The target is a YdhG-like domain-containing protein.

Target sequence: MKPTSVEQFLESGCGRCELGNTPQCKVNSWQDELSELRSIIRSSGLTEEIKWHCPCYTFDGKNILMLSALKSAATVSFFKGALINDPEKLLEKPGENSEHARYLKVTSIDSVKSVSDSLKSFIEQAIKISQSGQKIPTKVVSRDDYPVELLALFERDSDYSAAFGALTPGRQRGYLLHFNGAKQSKTRESRILKCRDKVVAGKGWNER

Starting minibinder sequence: PLTEDDLAALSPEARKVVEDEAEEEYGESPLEGGDAVMEEFLERVMAKHPEHSDRVFLVLISYLARQ

This is the structural model for those sequences.
């Protein structure tokens, strides 16, 4: 059952699966940590509500952070976490290439207490970032993102070049991440050549 | 649509699940499609696949953060 309050979320979980109200629910597993994190967050002047089945905290109607749980940890996720000054490097990226969100993971009450001052600082910074209207620049695929090996191939293989150019930006970026993940030029060339049939078929790197 | 940066939060297994659900529901990759449906889509994937819900939630957070 979808929670309608943070109290219900902490009592019964997010309501997405049959594990709600059981010890196996990840929210119930981290209930003490989540409750302590909530206490710290509630001192900050944010508005507490439920969005996307989880506690979400807003300022002037703008999303600041979410409180939730993974199987392995209780979490506080900052929507513009990349702009937060974090000298102790307590915030983690959701994925290796994440440009915006960061999250704090805790696995014990002692950890919550040890990061309490840092968490309060992150919240204060997140509110100021939201008030200032700061934005993280949208990353745009450009010719500077293309490996030289790909550009050289385009000069001698016009079918590949045309097919690559006809791909959606998302598919292009998928290939560029794959090609540029190689540190050696020979490996980049090999990856580019191996992908020719997929590119000409109009498929993305991860498609069959 | 989602980006490769969003999907990087997924394990290979979870990514396949998200891709298969997008194909089944919309006939296309999650890297395509309009932003108007992504929140609801990701919530449905989390509900249907609780074993991957942690990673899919991180994708949702990443997506919302860049809106």
């Amino acid at each position: 059952m979808k929670p309608t309050s943070v109290e219900q979320f902490l009592e019964s979980g997010c309501g997405r699966c049959e594990l709600g109200n059981t010890p196996q629910c990840k929210v119930n597993s981290w209930q003490d940590e989540l409750s302590e994190l909530r206490s710290i967050i509630r001192s900050s002047g944010l508005t507490e509500e439920i969005k996307w089945h989880c506690p979400c905290y807003t300022f002037d109607g703008k999303n600041i952070l979410m409180l939730s749980a993974l199987k392995s940890a209780a979490t506080v996720s900052f929507f513009k976490g990349a702009l937060i000054n974090d000298p102790e490097k307590l915030l983690e990226k959701p994925g290796e290439n994440s440009e915006h969100a960061r999250y704090l993971k805790v696995t014990s009450i002692d950890s919550v207490k040890s990061v309490s001052d840092s968490l309060k600082s992150f919240i204060e910074q997140a509110i100021k970032i939201s008030q200032s209207g700061q934005k993280i620049p949208t990353k745009v695929v450009s010719r500077d993102d293309y490996p030289v090996e790909l550009l050289a191939l385009f000069e001698r293989d016009s079918d590949y070049s045309a097919a690559f150019g006809a791909l959606t930006p998302g598919r292009q970026r998928g290939y560029l991440l794959h090609f540029n993940g190689a540190k050696q030029s020979k490996t980049r060339e090999s990856r580019i050549l191996k992908c020719r049939d997929k590119v000409v078929a109009g498929k993305g790197w991860n498609e069959r | 649509p989602l980006t490769e940066d969003d999907l990087a939060a997924l394990s290979p297994e979870a990514r396949k699940v998200v891709e298969d659900e997008a194909e089944e529901e919309y006939g296309e990759s999650p890297l395509e499609g309009g932003d108007a449906v992504m929140e609801e889509f990701l919530e449905r994937v989390m509900a249907k696949h609780p074993e991957h819900s942690d990673r899919v939630f991180l994708v949702l957070i990443s997506y919302l953060a860049r809106q």

All structures and effects on binding described here are computed predictions, untested by experiment.

## Mutant 1: Ala65 to Gln

Ala65, in the binder's fourth helix, rests against the target's Phe79, His100 and Ala101. With Gln in its place, predicted binding comes out far weaker than for the starting design, which remains the current lead. The mutant cannot be placed reliably on the target, possibly because the longer side chain overfills a space suited to a methyl group.

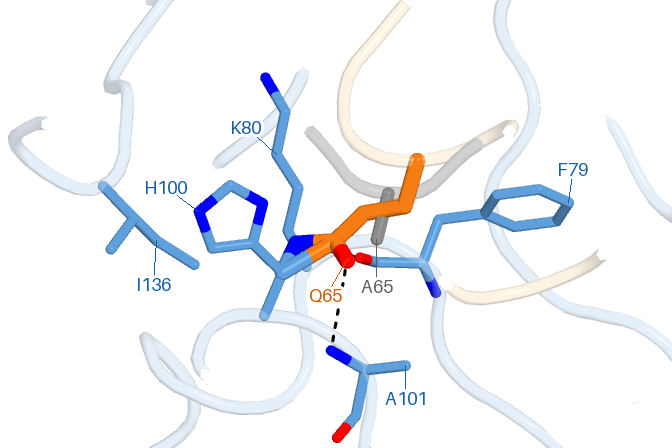
Ala65 to Gln, with the old side chain in gray, the new one in orange, and target residues including Phe79, His100 and Ala101 in blue. Each close-up shows one of several predicted models, with close polar atoms joined by dashes; the text counts only contacts that most of the models share.

## Mutant 2: Asp54 to Ile

Asp54, early in the binder's fourth helix, forms a salt bridge with target Lys26, lies against Leu70 and hydrogen-bonds to the backbone of Lys71. Once Ile is introduced, the design is predicted to become a much weaker binder. No dependable binding mode emerges. A hydrocarbon side chain can make neither polar interaction, which probably accounts for the loss.

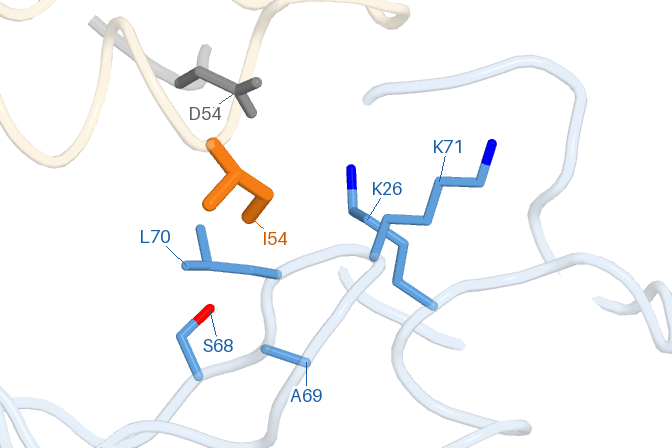
Asp54 to Ile, beside target Lys26, Leu70 and Lys71.

## Mutant 3: Ser29 to Ala

Ser29 lies in a binder loop and only grazes target Glu207. As far as predicted binding goes, Ala is neutral, and it is not carried forward. The new side chain meets target Arg208, while binder Phe57 loses contact with target Met66. These changes may offset each other or simply matter little.

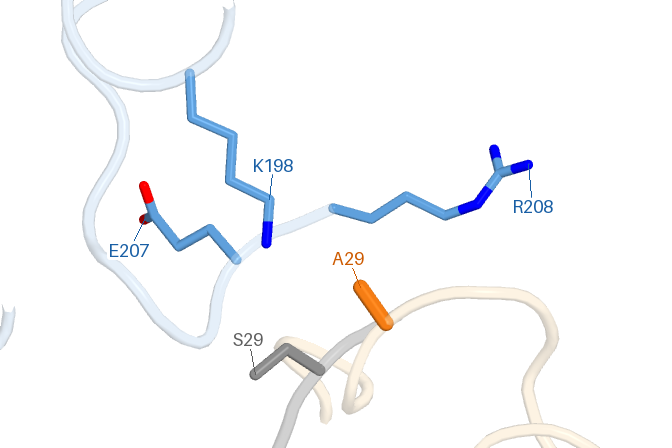
Ser29 to Ala, with target Lys198, Glu207 and Arg208.

## Mutant 4: Ala65 to Thr

Thr is evaluated in place of binder Ala65, which nestles against target Phe79, His100 and Ala101, and the prediction is strongly unfavorable. The modeled complex is too uncertain to show new contacts. Thr is smaller than Gln but branches close to the backbone, so even modest added bulk may crowd this site.

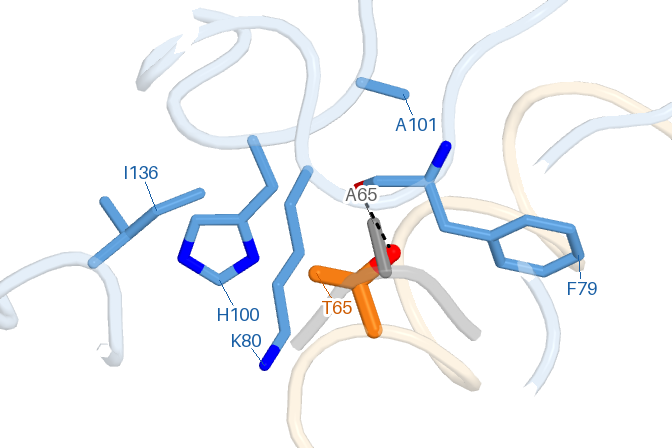
Ala65 to Thr, near target Phe79, His100 and Ala101.

## Mutant 5: Asp54 to Trp

Binder Asp54, the partner of target Lys26 and the Lys71 backbone, is changed to Trp. The computed outcome is a steep decline in binding. The mutant has no well-defined position on the target. As with Ile, added hydrophobic surface appears unable to make up for the missing carboxylate.

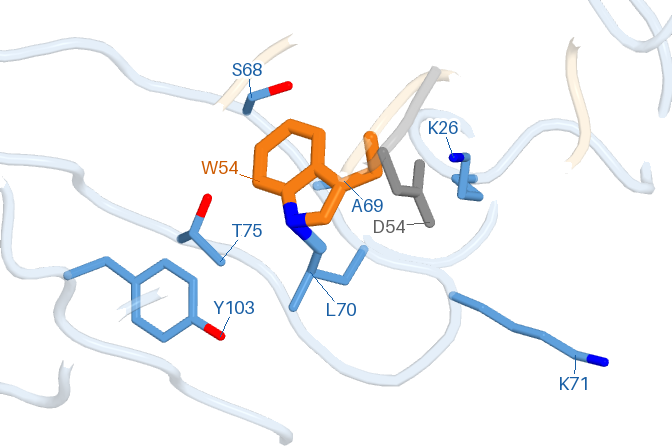
Asp54 to Trp, among target Lys26, Leu70, Lys71 and Tyr103.

## Mutant 6: Arg66 to Met

Arg66, at the end of the binder's fourth helix, leans on target His100. With Met here, modeled binding comes out weaker than for the current lead. No trustworthy arrangement of the complex is found, so the cause is unclear, although a polar side chain may suit this helix end better.

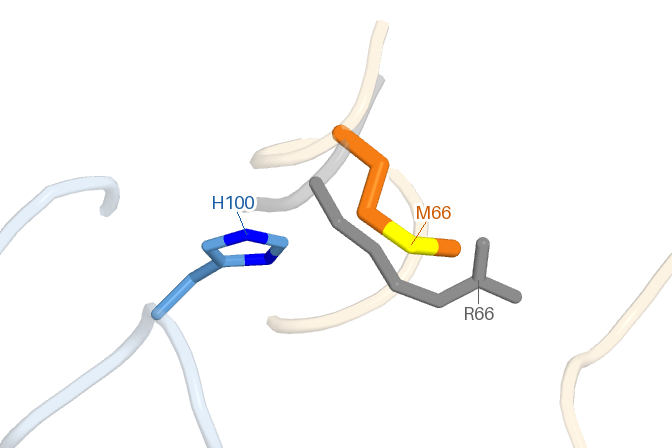
Arg66 to Met, next to target His100.

## Mutant 7: Glu39 to Arg

Glu39, in the binder's third helix, lies against target Trp52. Once Arg is introduced, the binder is expected to hold the target far more weakly. Its new contacts cannot be assigned with confidence. Arg can often stack on tryptophan, so the old contact alone does not explain the result; the reversed charge or greater length may be responsible.

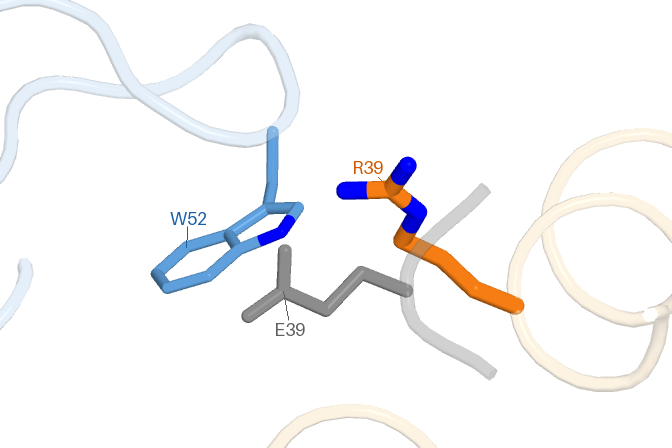
Glu39 to Arg, beside target Trp52.

## Mutant 8: Ala65 to Asp

Asp replaces binder Ala65 at its contact with target Phe79, His100 and Ala101. For predicted binding, the substitution is highly detrimental. Again no reliable complex results. Burying a charge beside Phe79 would be costly, but the feature Asp shares with Gln and Thr is that all are larger and more polar than Ala, and either property could be at fault.

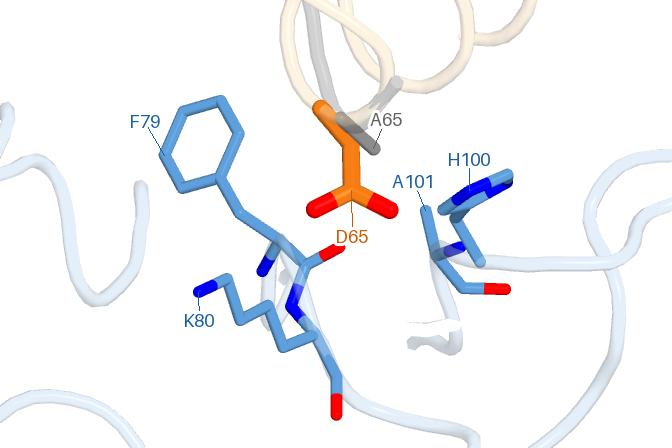
Ala65 to Asp, with the mutant superimposed on the earlier design's pose near target Phe79, His100 and Ala101.

## Mutant 9: Asp54 to Phe

Phe is assessed in place of binder Asp54, which engages target Lys26, Leu70 and Lys71, and the computed verdict is unfavorable. The loss is smaller than with Ile or Trp, a difference that the uncertain bound structures cannot explain. All three remove the salt bridge and the side chain's hydrogen-bond acceptors, the likely common cause.

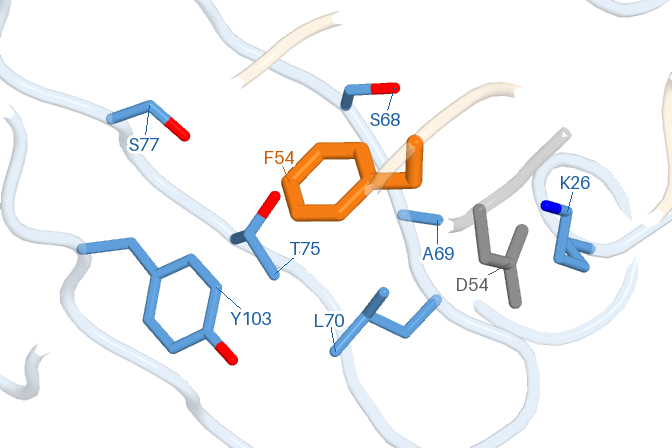
Asp54 to Phe, with target Lys26, Leu70 and Tyr103.

## Mutant 10: Phe57 to His

Phe57, in the binder's fourth helix, presses against target Cys54, Met66 and Ser68 and is changed to His. The predicted outcome is a large improvement in binding, and this mutant becomes the current lead.

His57 makes only light contact with those residues and with target Arg16 and Leu70. Elsewhere, binder Glu43 loses its salt bridge to Arg16, and binder Glu32 comes near the like-charged target Glu207. These contacts do not readily explain the gain, though a smaller ring capable of hydrogen bonding may better suit this partly polar patch.

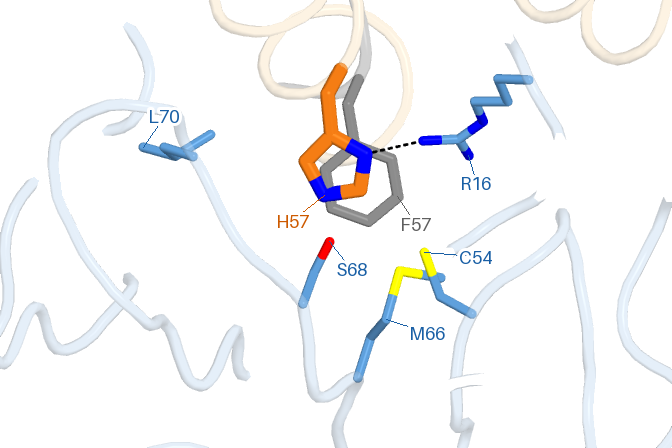
Phe57 to His, among target Arg16, Cys54, Met66, Ser68 and Leu70.

## Mutant 11: Tyr63 to Phe

Tyr63 belongs to the binder's fourth helix but has no persistent contact with the target. With Phe, predicted binding comes out about equal to that of the current lead, which keeps Tyr. Phe63 also finds no lasting partner, suggesting that the hydroxyl group contributes little to recognition.

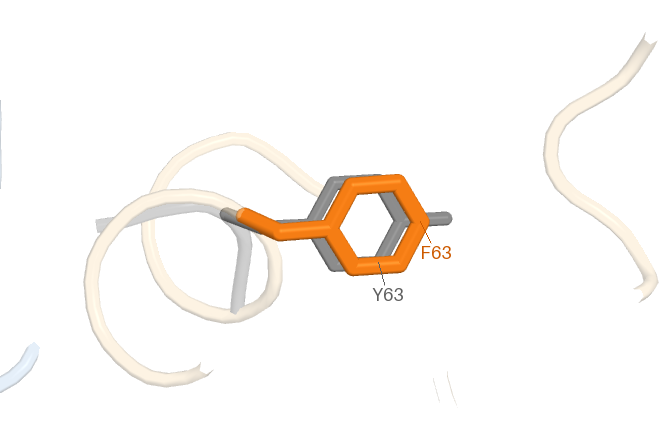
Tyr63 to Phe, with no target residue close enough to be drawn.

## Mutant 12: Asp54 to Thr

In the current lead, Asp54 still pairs with target Lys26, touches Leu70 and Lys71, and hydrogen-bonds to the Lys71 backbone. Once Thr is introduced, modeled binding becomes far weaker. No convincing bound arrangement is found. Thr can form hydrogen bonds but is uncharged and differently shaped, so polarity alone seems insufficient to replace the carboxylate.

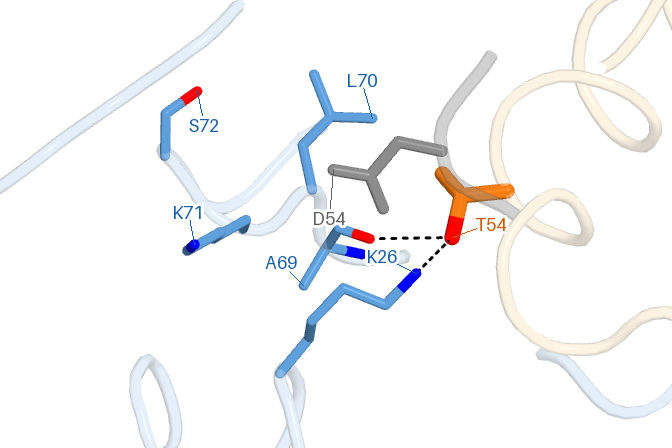
Asp54 to Thr, near target Lys26, Leu70 and Lys71.

## Mutant 13: Glu43 to Leu

Glu43, in the third helix of the current lead, rests on target Trp52 and no longer pairs with Arg16. As far as predicted binding goes, Leu is beneficial, and it joins His57 in the current lead. Leu43 lies against both Trp52 and His53 of the target. A nonpolar side chain plausibly covers these rings without the cost of stripping water from a charged group.

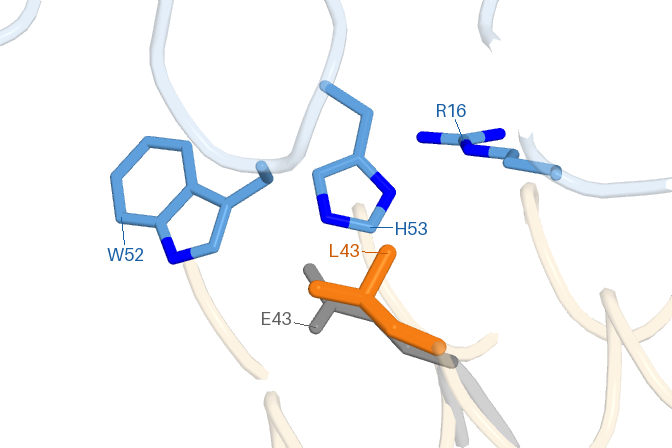
Glu43 to Leu, with target Arg16, Trp52 and His53.

## Mutant 14: Tyr63 to Phe

Binder Tyr63 still lacks a stable target contact when Phe is evaluated again, now alongside Leu43. The prediction is neutral, and the substitution is left out. Phe63 likewise does not engage the target, and the agreement between the two backgrounds supports a minor role for the hydroxyl.

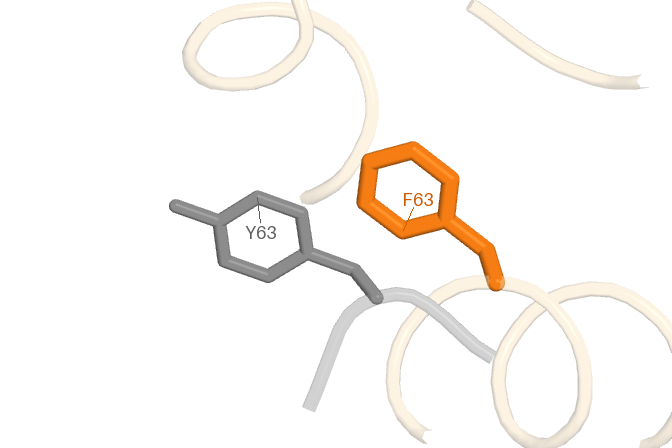
Tyr63 to Phe, without any target residue near enough to show.

## Mutant 15: Glu21 to Met

Glu21, in the binder's second helix, makes no consistent target contact and is changed to Met. The computed outcome is essentially no change in binding, so the current lead stands. Met21 gains no steady contact either. Exchanging an acid for a hydrophobic residue presumably offers little without a target surface to cover.

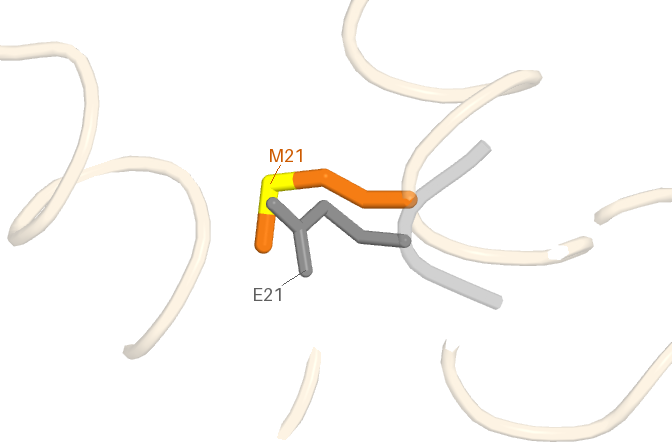
Glu21 to Met, with no target residue within drawing range.

## Mutant 16: His57 to Ala

In the current lead, His57 forms a hydrogen bond with target Arg16. With Ala in its place, predicted binding comes out far weaker. Ala57 has no sustained contact with the target, and the binder shifts position: its Leu43 parts from target His53, and its Ala65 from target His100.

Reduced size alone is therefore unlikely to explain the advantage of His over Phe. The site appears to favor a side chain that both reaches the target and offers a polar group.

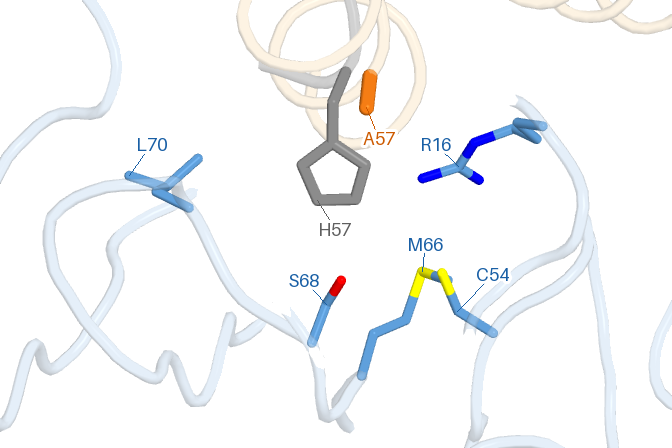
His57 to Ala, with target Arg16, Cys54, Met66, Ser68 and Leu70.

## Mutant 17: Glu4 to Ala

Glu4, in the binder's first helix, touches target Gly174. Once Ala is introduced, the design is predicted to bind neither more tightly nor more weakly, and Glu is retained. The shorter side chain keeps no regular target contact, which suggests that the contact with Gly174 is dispensable.

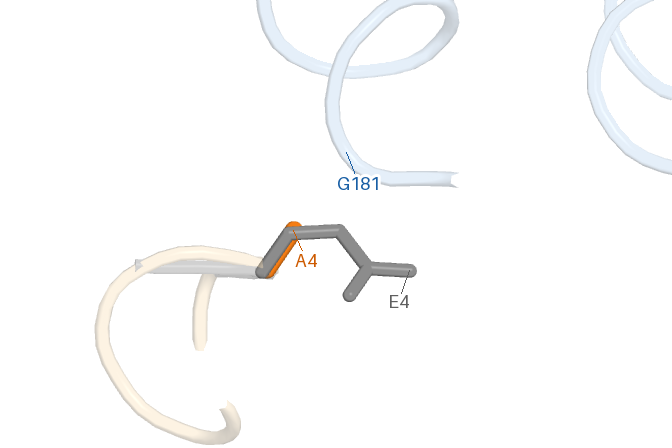
Glu4 to Ala, with the old binder superimposed on the new pose and target Gly181 shown.

## Mutant 18: Arg66 to Asp

Asp replaces binder Arg66, reversing the charge next to target His100. For modeled binding the substitution is neutral, and the current lead is unchanged. Asp66 forms a hydrogen bond with His100, which may compensate for the lost Arg contact. Together with the decline for Met, seen in an earlier background, this suggests that polarity matters more here than the sign of the charge.

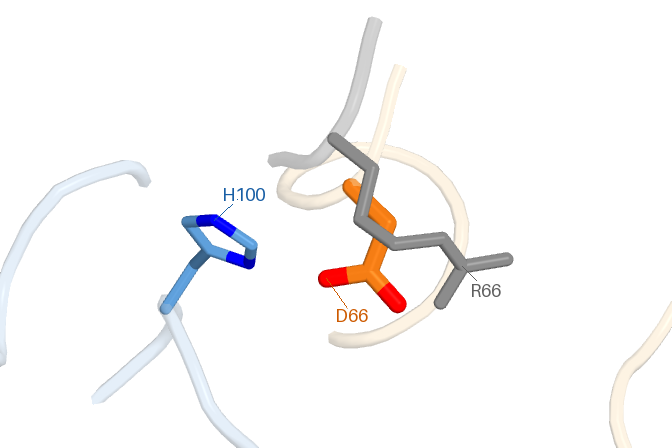
Arg66 to Asp, beside target His100.

## The final design

The best design overall is mutant 13, which carries Phe57 to His and Glu43 to Leu. It is predicted to bind far better than the starting design, and its interface is modeled with confidence.

Final sequence: PLTEDDLAALSPEARKVVEDEAEEEYGESPLEGGDAVMEEFLLRVMAKHPEHSDRVHLVLISYLARQ

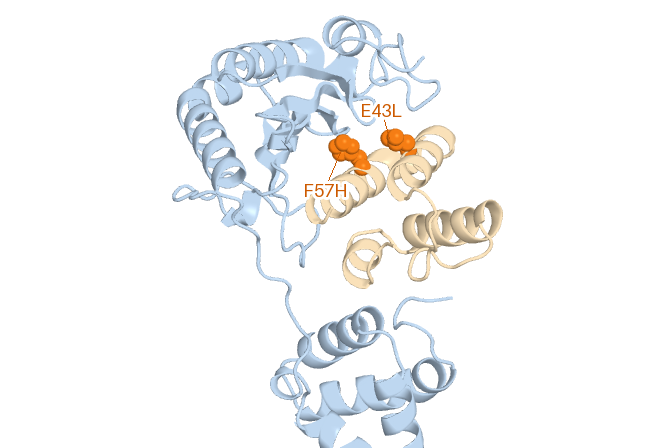
The whole final complex, with the target in pale blue, the binder in pale orange, and the substituted side chains His57 and Leu43 as orange spheres.

## What the target wants from a binder

The predictions favor an interface built on the binder's fourth helix, with three demanding positions. Position 54 does best with Asp, which meets target Lys26 and the Lys71 backbone. Position 57 favors His, a polar ring within hydrogen-bonding reach of target Arg16. Position 65 favors a small, nonpolar Ala against target Phe79, His100 and Ala101. Between them, binder Leu58, Ile61 and Leu64 cover target residues including Tyr103, Met66 and Phe79, although no mutant tests their contribution.

On the binder's third helix, the predictions favor hydrophobic Leu43 against target Trp52 and His53, at least in the presence of His57, and Glu over Arg at position 39. Binder position 66 accepts either Arg or Asp, while the substitutions tried at 4, 21, 29 and 63 make little difference. The changes to avoid, according to the models, are hydrophobic residues or Thr at 54, Phe or Ala at 57, larger polar residues at 65, Arg at 39 and Met at 66.